The target is large ribosomal subunit protein uL24 from Bacteria candidate phyla.

Target sequence: MFTVIKNTNLKKGDNVAVLAGKDKGKTGKVISVDRKTMRVTVEAINMHTRFEKKHTGKPGQKISFPAPMSASKLILVCPNCAKGTRIGHQILENGKKQRICKKCKKAI

Starting nanobody, numbered sequentially along the chain: QVQLVESGGGLVQAGGSLRLSCAASGFPIKYNIIYWYRQAPGKEREWVAAISTTGSNTEYADSVKGRFTISRDNAKNTVYLQMNSLKPEDTAVYYCYVYRGGGYWGQGTQVTVSA

Co-folded model of the target and the binder:
Amino acid sequence: MFTVIKNTNLKKGDNVAVLAGKDKGKTGKVISVDRKTMRVTVEAINMHTRFEKKHTGKPGQKISFPAPMSASKLILVCPNCAKGTRIGHQILENGKKQRICKKCKKAI
Amino acid sequence: QVQLVESGGGLVQAGGSLRLSCAASGFPIKYNIIYWYRQAPGKEREWVAAISTTGSNTEYADSVKGRFTISRDNAKNTVYLQMNSLKPEDTAVYYCYVYRGGGYWGQGTQVTVSA
């Protein structure tokens, strides 16, 4: 049984690249992560449009926003080695869990 | 086809300034975060700065905060690194980098800061 291959360790502020779809090859910063759905909102990626109606005392306008997308379409760009990478973990001597780049093994 | 070419390096005295440029070709930079890295002799390459697709978010390594400013001009397909208050420790080859289906590095530009 497969669930979505989760990059459950993506965090707000991570720089990610899009692996597939209309935005393939684009990169952006993670704005938010919804861990219940494993969906990720990325700056300037998966842009959708809605209209704001005029009944707030302002003229109606078109609003563009990044919509949440599946984490499975994203890969972290490691800040240290600059490669697209999966996220691993190590347990520090104090027992706390730390994210590491699986390619260069440095903390992320 | 994706190419990055850095320029603007040189020799400068401590306390001086340089402005690096990274000219991109083969893709429009407006869709990609652009990075500066540097590598000093005998050291690992280290991250220096990053700039979001629109320029609205910039990030810096602690060692350069307040002294370096990254900027972009998407119409010219170019990213800049303004380096002020330079120190001998800033001596390195500076590389422009983009991740776009794989990683692409420029050839680098040498910055040398003399005491």

All structures and binding effects here are computed, and none has been tested by experiment.

## Variant 1

Ser56Ala + Tyr99Gly makes the nanobody far less likely to bind, by the model. In the starting design, CDR2 Ser56 hydrogen-bonds to target Glu43, while CDR3 Tyr99 lies against target Ala17, Val77, Lys83 and Gly84. The replacements remove a hydrogen-bonding hydroxyl and a broad packing surface, and either loss could explain why no reliable complex emerges.

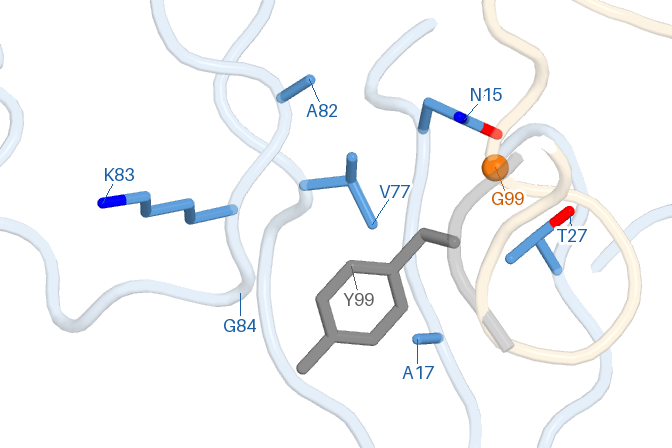
Tyr99Gly near target Ala17, Val77, Lys83 and Gly84, with the old side chain gray, the new residue orange and target residues blue. Here and below, any dashes link polar atoms that lie close in one sampled model; the discussion ignores those that don't recur across predictions.

## Variant 2

With Ile33Asn + Tyr97Asn + Tyr99Ala, computed binding drops sharply. CDR1 Ile33 normally covers target Asn15, Thr27 and Gly28, and its backbone hydrogen-bonds to Thr27. CDR3 Tyr97 rests on target Ala82 and bonds to its backbone. Polar amides and a short alanine probably supply too little nonpolar surface, and the placement becomes uncertain.

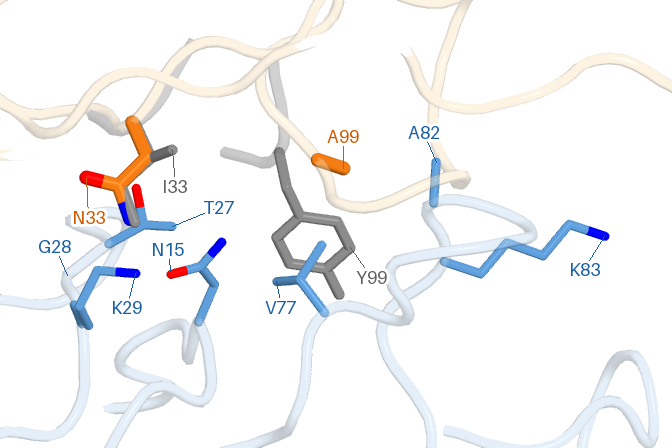
Tyr99Ala and Ile33Asn overlaid on the earlier pose, near target Asn15, Thr27 and Val77.

## Variant 3

Ser52Val + Tyr99Asp is predicted to be strongly deleterious. CDR2 Ser52 only grazes target Glu43, so valine has little contact to disrupt. Aspartate, however, brings a charge to the largely nonpolar patch under the binder's Tyr99. Burying a carboxylate is costly, a plausible reason why the model finds no convincing arrangement.

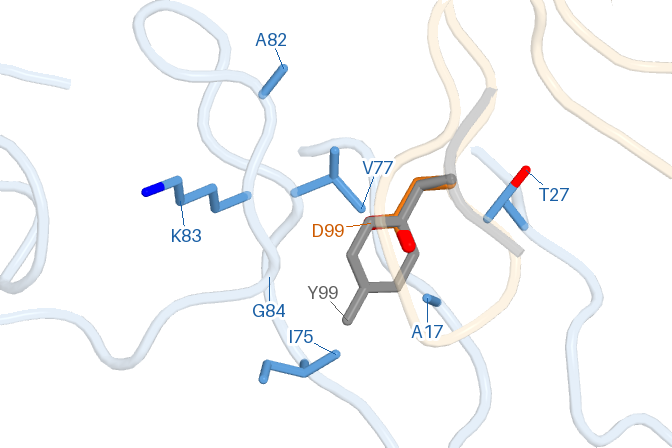
Tyr99Asp overlaid on the earlier pose, near target Ala17, Val77 and Lys83.

## Variant 4

The modelled interface deteriorates badly with Ser56Tyr + Tyr97Glu. Tyrosine may be too long to reproduce the binder serine's bond to target Glu43, and glutamate is a poor partner for the methyl group of target Ala82. No dependable pose remains, so the starting design is still the current lead.

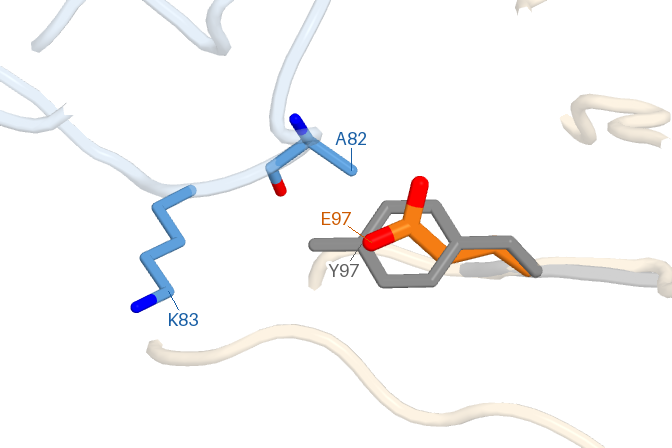
Tyr97Glu overlaid on the earlier pose, beside target Ala82 and Lys83.

## Variant 5

For Ile33Val + Ile34Met + Tyr99Phe, computed binding goes up, and this becomes the current lead. Binder Val33 and Phe99 keep their predecessors' contacts, so neither the extra isoleucine carbon nor the tyrosine hydroxyl seems necessary. CDR1 Met34 makes no consistent target contact, while framework Tyr37 gains packing against target Pro79. These modest shifts do not identify which replacement helps.

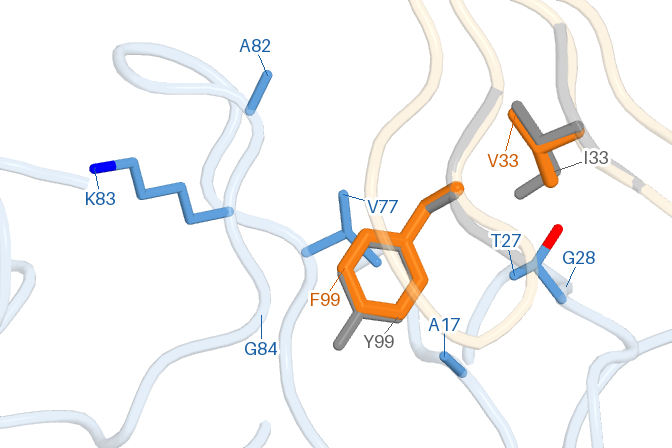
Tyr99Phe and Ile33Val with target Ala17, Thr27, Gly28 and Val77.

## Variant 6

Thr53Ile + Tyr97Ile is computed to be highly unfavorable. CDR2 Thr53 just brushes target Thr27 and Ala44, and isoleucine adds bulk there. At binder position 97, isoleucine is nonpolar but branches near the backbone, and may not reach target Ala82 as tyrosine does. Without a trustworthy pose, both explanations are tentative.

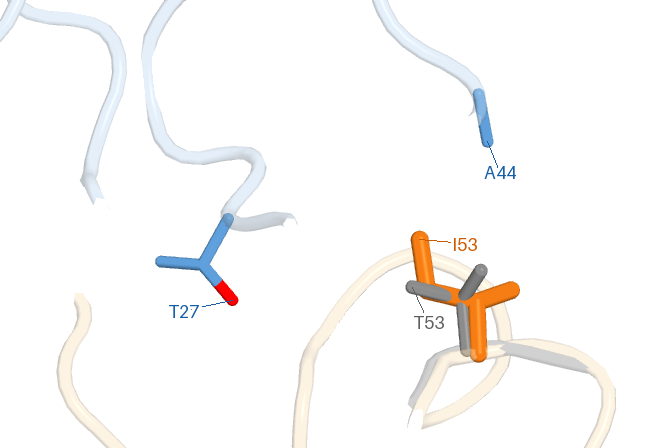
Thr53Ile overlaid on the earlier pose, near target Thr27 and Ala44.

## Variant 7

A nanobody carrying Val33Gln + Ser52Arg is much less likely to bind, by the model. Glutamine puts a longer, polar group where binder Val33 fits against the target strand at Thr27 and Gly28. Arginine could in principle pair with target Glu43, but may be too bulky here. The model cannot settle on a complex.

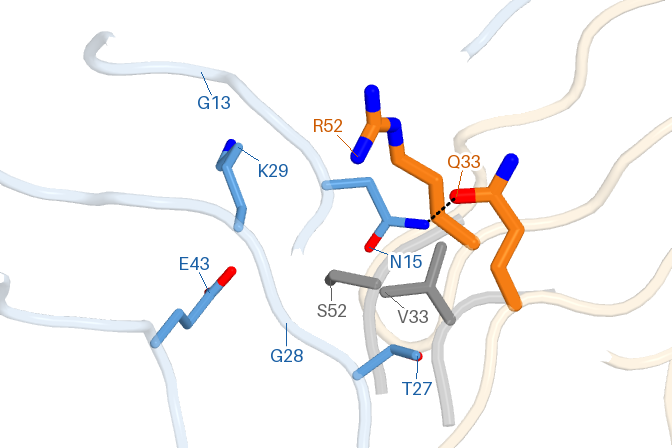
Val33Gln and Ser52Arg near target Thr27, Gly28, Lys29 and Glu43.

## Variant 8

Computed binding falls steeply with Tyr35Lys + Glu59Arg. CDR1 Tyr35, initially hydrogen-bonded to target Asn15, only skims Asn15 and Val77 in the current lead. CDR2 Glu59 forms a salt bridge with target Lys29. Reversing that charge while adding a lysine probably creates repulsion, and no reliable pose results.

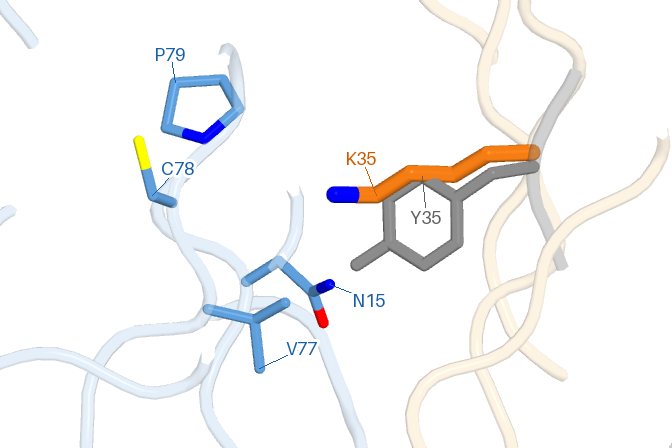
Tyr35Lys near target Asn15, Val77, Cys78 and Pro79.

## Variant 9

Tyr97Met + Gly102Arg is predicted to be beneficial and becomes the current lead. Binder Met97 still packs against target Ala82 but gives up the hydrogen bond, suggesting that a flexible nonpolar chain suffices. CDR3 Arg102 has no persistent target contact. Elsewhere in the binder, Ser52 gains a hydrogen bond to target Glu43, and Tyr37 loses its packing against Ala82. The contacts do not clearly explain the gain.

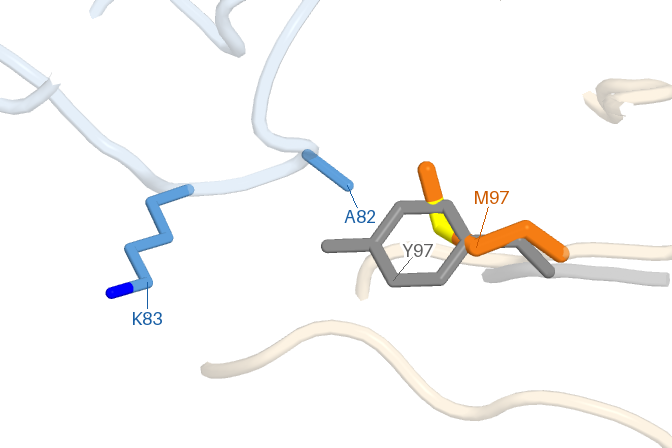
Tyr97Met beside target Ala82 and Lys83.

## Variant 10

Tyr35Phe + Ser52Arg causes a large deterioration of the modelled interface, leaving the binder's position uncertain. Arginine displaces the binder's Ser52 hydroxyl, now bonded to target Glu43, and phenylalanine cannot hydrogen-bond to target Asn15. Both variants containing Arg52 fare poorly, though each carries another replacement.

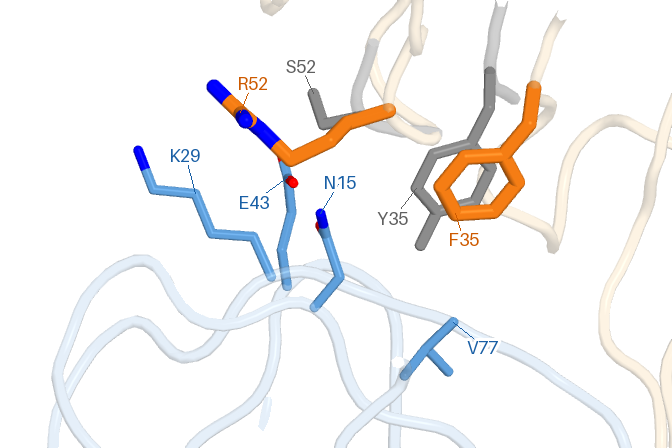
Ser52Arg and Tyr35Phe near target Asn15, Lys29, Glu43 and Val77.

## Variant 11

The pair Ser52Asn + Phe99Ile is computed to be very unfavorable, with no credible pose. Asparagine can donate a hydrogen bond, but its geometry may not suit target Glu43. Binder Phe99 now spans target Ala17, Thr27, Val77, Lys83 and Gly84, and isoleucine probably cannot cover as much as the flat ring.

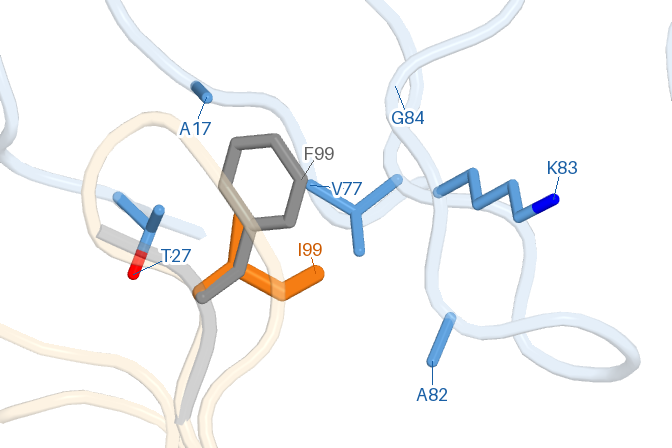
Phe99Ile overlaid on the earlier pose, near target Ala17, Thr27, Val77 and Lys83.

## Variant 12

With Asn32His + Phe99Ile, the nanobody is far less likely to bind, by the model, and has no well-defined placement. Histidine replaces CDR1 Asn32, which hydrogen-bonds to the backbone of target Gly25. The recurrence of binder Ile99 suggests that hydrophobicity alone is insufficient there, although histidine may contribute.

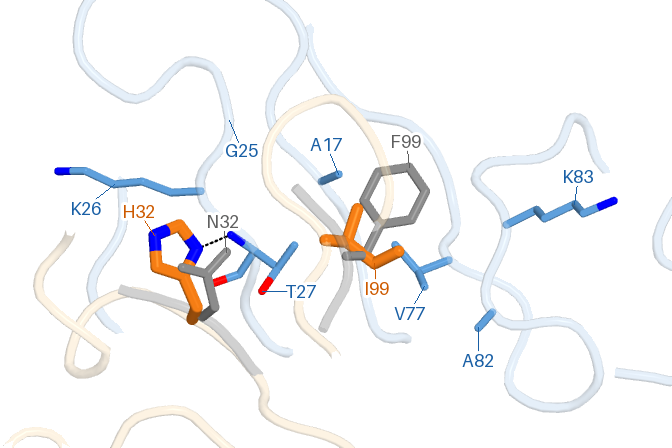
Phe99Ile and Asn32His near target Gly25, Lys26, Thr27 and Val77.

## Variant 13

Val33Ala + Glu59Gln sends computed binding far down. Alanine offers less surface to target Asn15, Thr27 and Gly28, while glutamine keeps glutamate's shape but lacks the charge that pairs with target Lys29. Both look like mild replacements, yet together they leave no dependable complex.

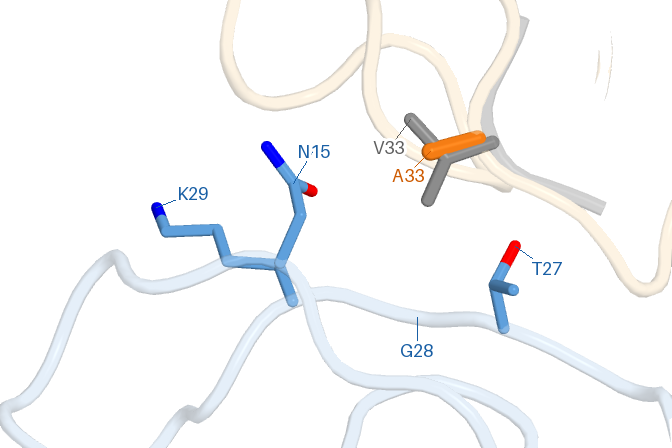
Val33Ala near target Asn15, Thr27, Gly28 and Lys29.

## Variant 14

Val33Lys + Tyr35Val is predicted to be severely deleterious. Lysine puts a long, positive side chain into a compact packing site near target Lys29. Valine at binder position 35 probably falls short of target Asn15 and Val77. The pose is too uncertain to separate these effects.

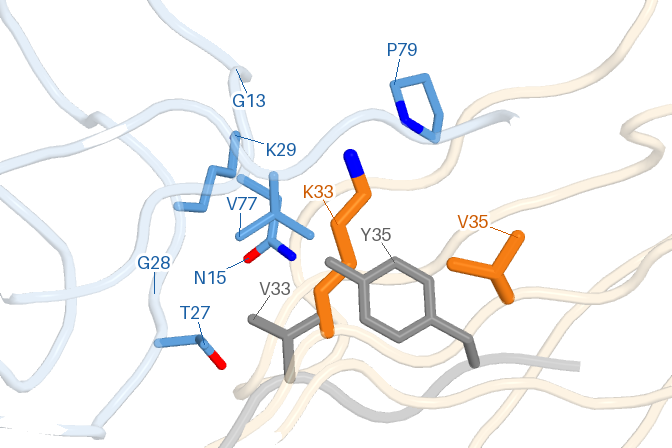
Val33Lys and Tyr35Val near target Asn15, Thr27, Lys29 and Val77.

## Variant 15

Computed binding goes down with Tyr35Arg + Thr53Val. Yet binder Arg35 hydrogen-bonds to target Asn15 and the backbones of Val77 and Cys78, and packs against Val77. Binder Val53 also settles against target Glu43 and Ala44. The added contacts do not explain the decline, though the cost of stripping water from arginine may outweigh them.

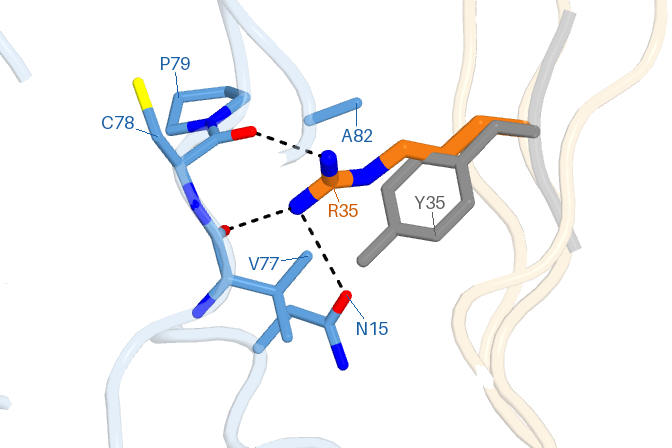
Tyr35Arg with target Asn15, Val77, Cys78 and Pro79.

## Variant 16

The modelled interface improves with Asn32Phe + Ala50Glu, making this the current lead. Binder Phe32 trades the bond to target Gly25 for packing against Lys26, whose hydrocarbon stem suits an aromatic ring. In CDR2, Ala50 hardly reached target Asn15, whereas Glu50 hydrogen-bonds to it and forms a salt bridge with target Lys29. Binder Tyr35 also regains its bond to Asn15, and Thr54 packs against target Glu43. Either replacement, or both, could account for the gain.

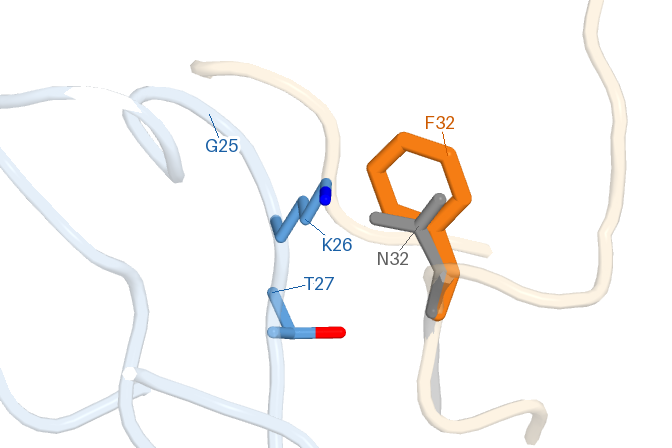
Asn32Phe beside target Gly25, Lys26 and Thr27.

## Variant 17

Tyr31His + Val33Ser + Phe99Glu is computed to be strongly unfavorable. CDR1 Tyr31 lies against target Lys26 and pairs backbone to backbone with Thr27. Histidine shrinks that ring, serine reduces the packing at binder position 33, and glutamate brings charge to the patch around target Val77. The combined loss of nonpolar contact probably explains the lack of a reliable pose.

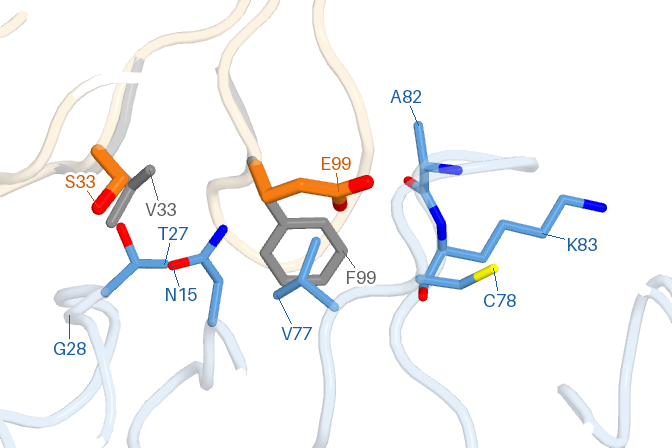
Phe99Glu and Val33Ser overlaid on the earlier pose, near target Thr27, Gly28, Val77 and Lys83.

## The resulting design

Variant 16 is the best overall, with a confidently modelled interface and far better predicted binding than the start. It carries Asn32Phe + Ile33Val + Ile34Met + Ala50Glu + Tyr97Met + Tyr99Phe + Gly102Arg.

Final sequence: QVQLVESGGGLVQAGGSLRLSCAASGFPIKYFVMYWYRQAPGKEREWVAEISTTGSNTEYADSVKGRFTISRDNAKNTVYLQMNSLKPEDTAVYYCMVFRGRGYWGQGTQVTVSA

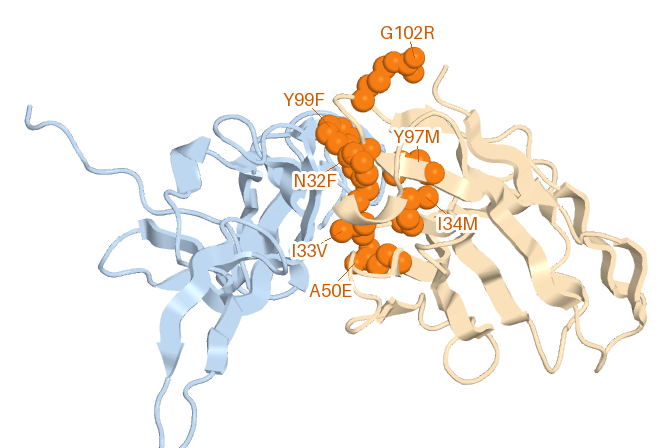
The final complex, with the target pale blue, the binder pale orange and side chains that differ from the start as orange spheres.

## What the predictions favor

Because replacements always come in groups, these preferences are inferences. The predictions favor an aromatic ring at binder position 99, over the target patch around Ala17 and Val77, and methionine or tyrosine at 97, against target Ala82. In CDR1, they favor rings at 31 and 32 against target Lys26, and valine or isoleucine at 33 along Thr27 and Gly28.

The favored polar partners are binder Tyr35 and Glu50 for target Asn15, Glu50 and Glu59 for target Lys29, and small hydroxyl-bearing residues at 52, 54 and 56 for target Glu43. The framework contributes too: Tyr37 and Trp47 meet target Pro79, Trp105 meets Ala82, and Glu44 pairs with Lys106.

The predictions argue against very small, strongly polar or charged residues at binder positions 33 and 99, isoleucine at 97 or 99, and enlarging Ser52. They also disfavor replacing Tyr35 or giving up the negative charge of Glu59.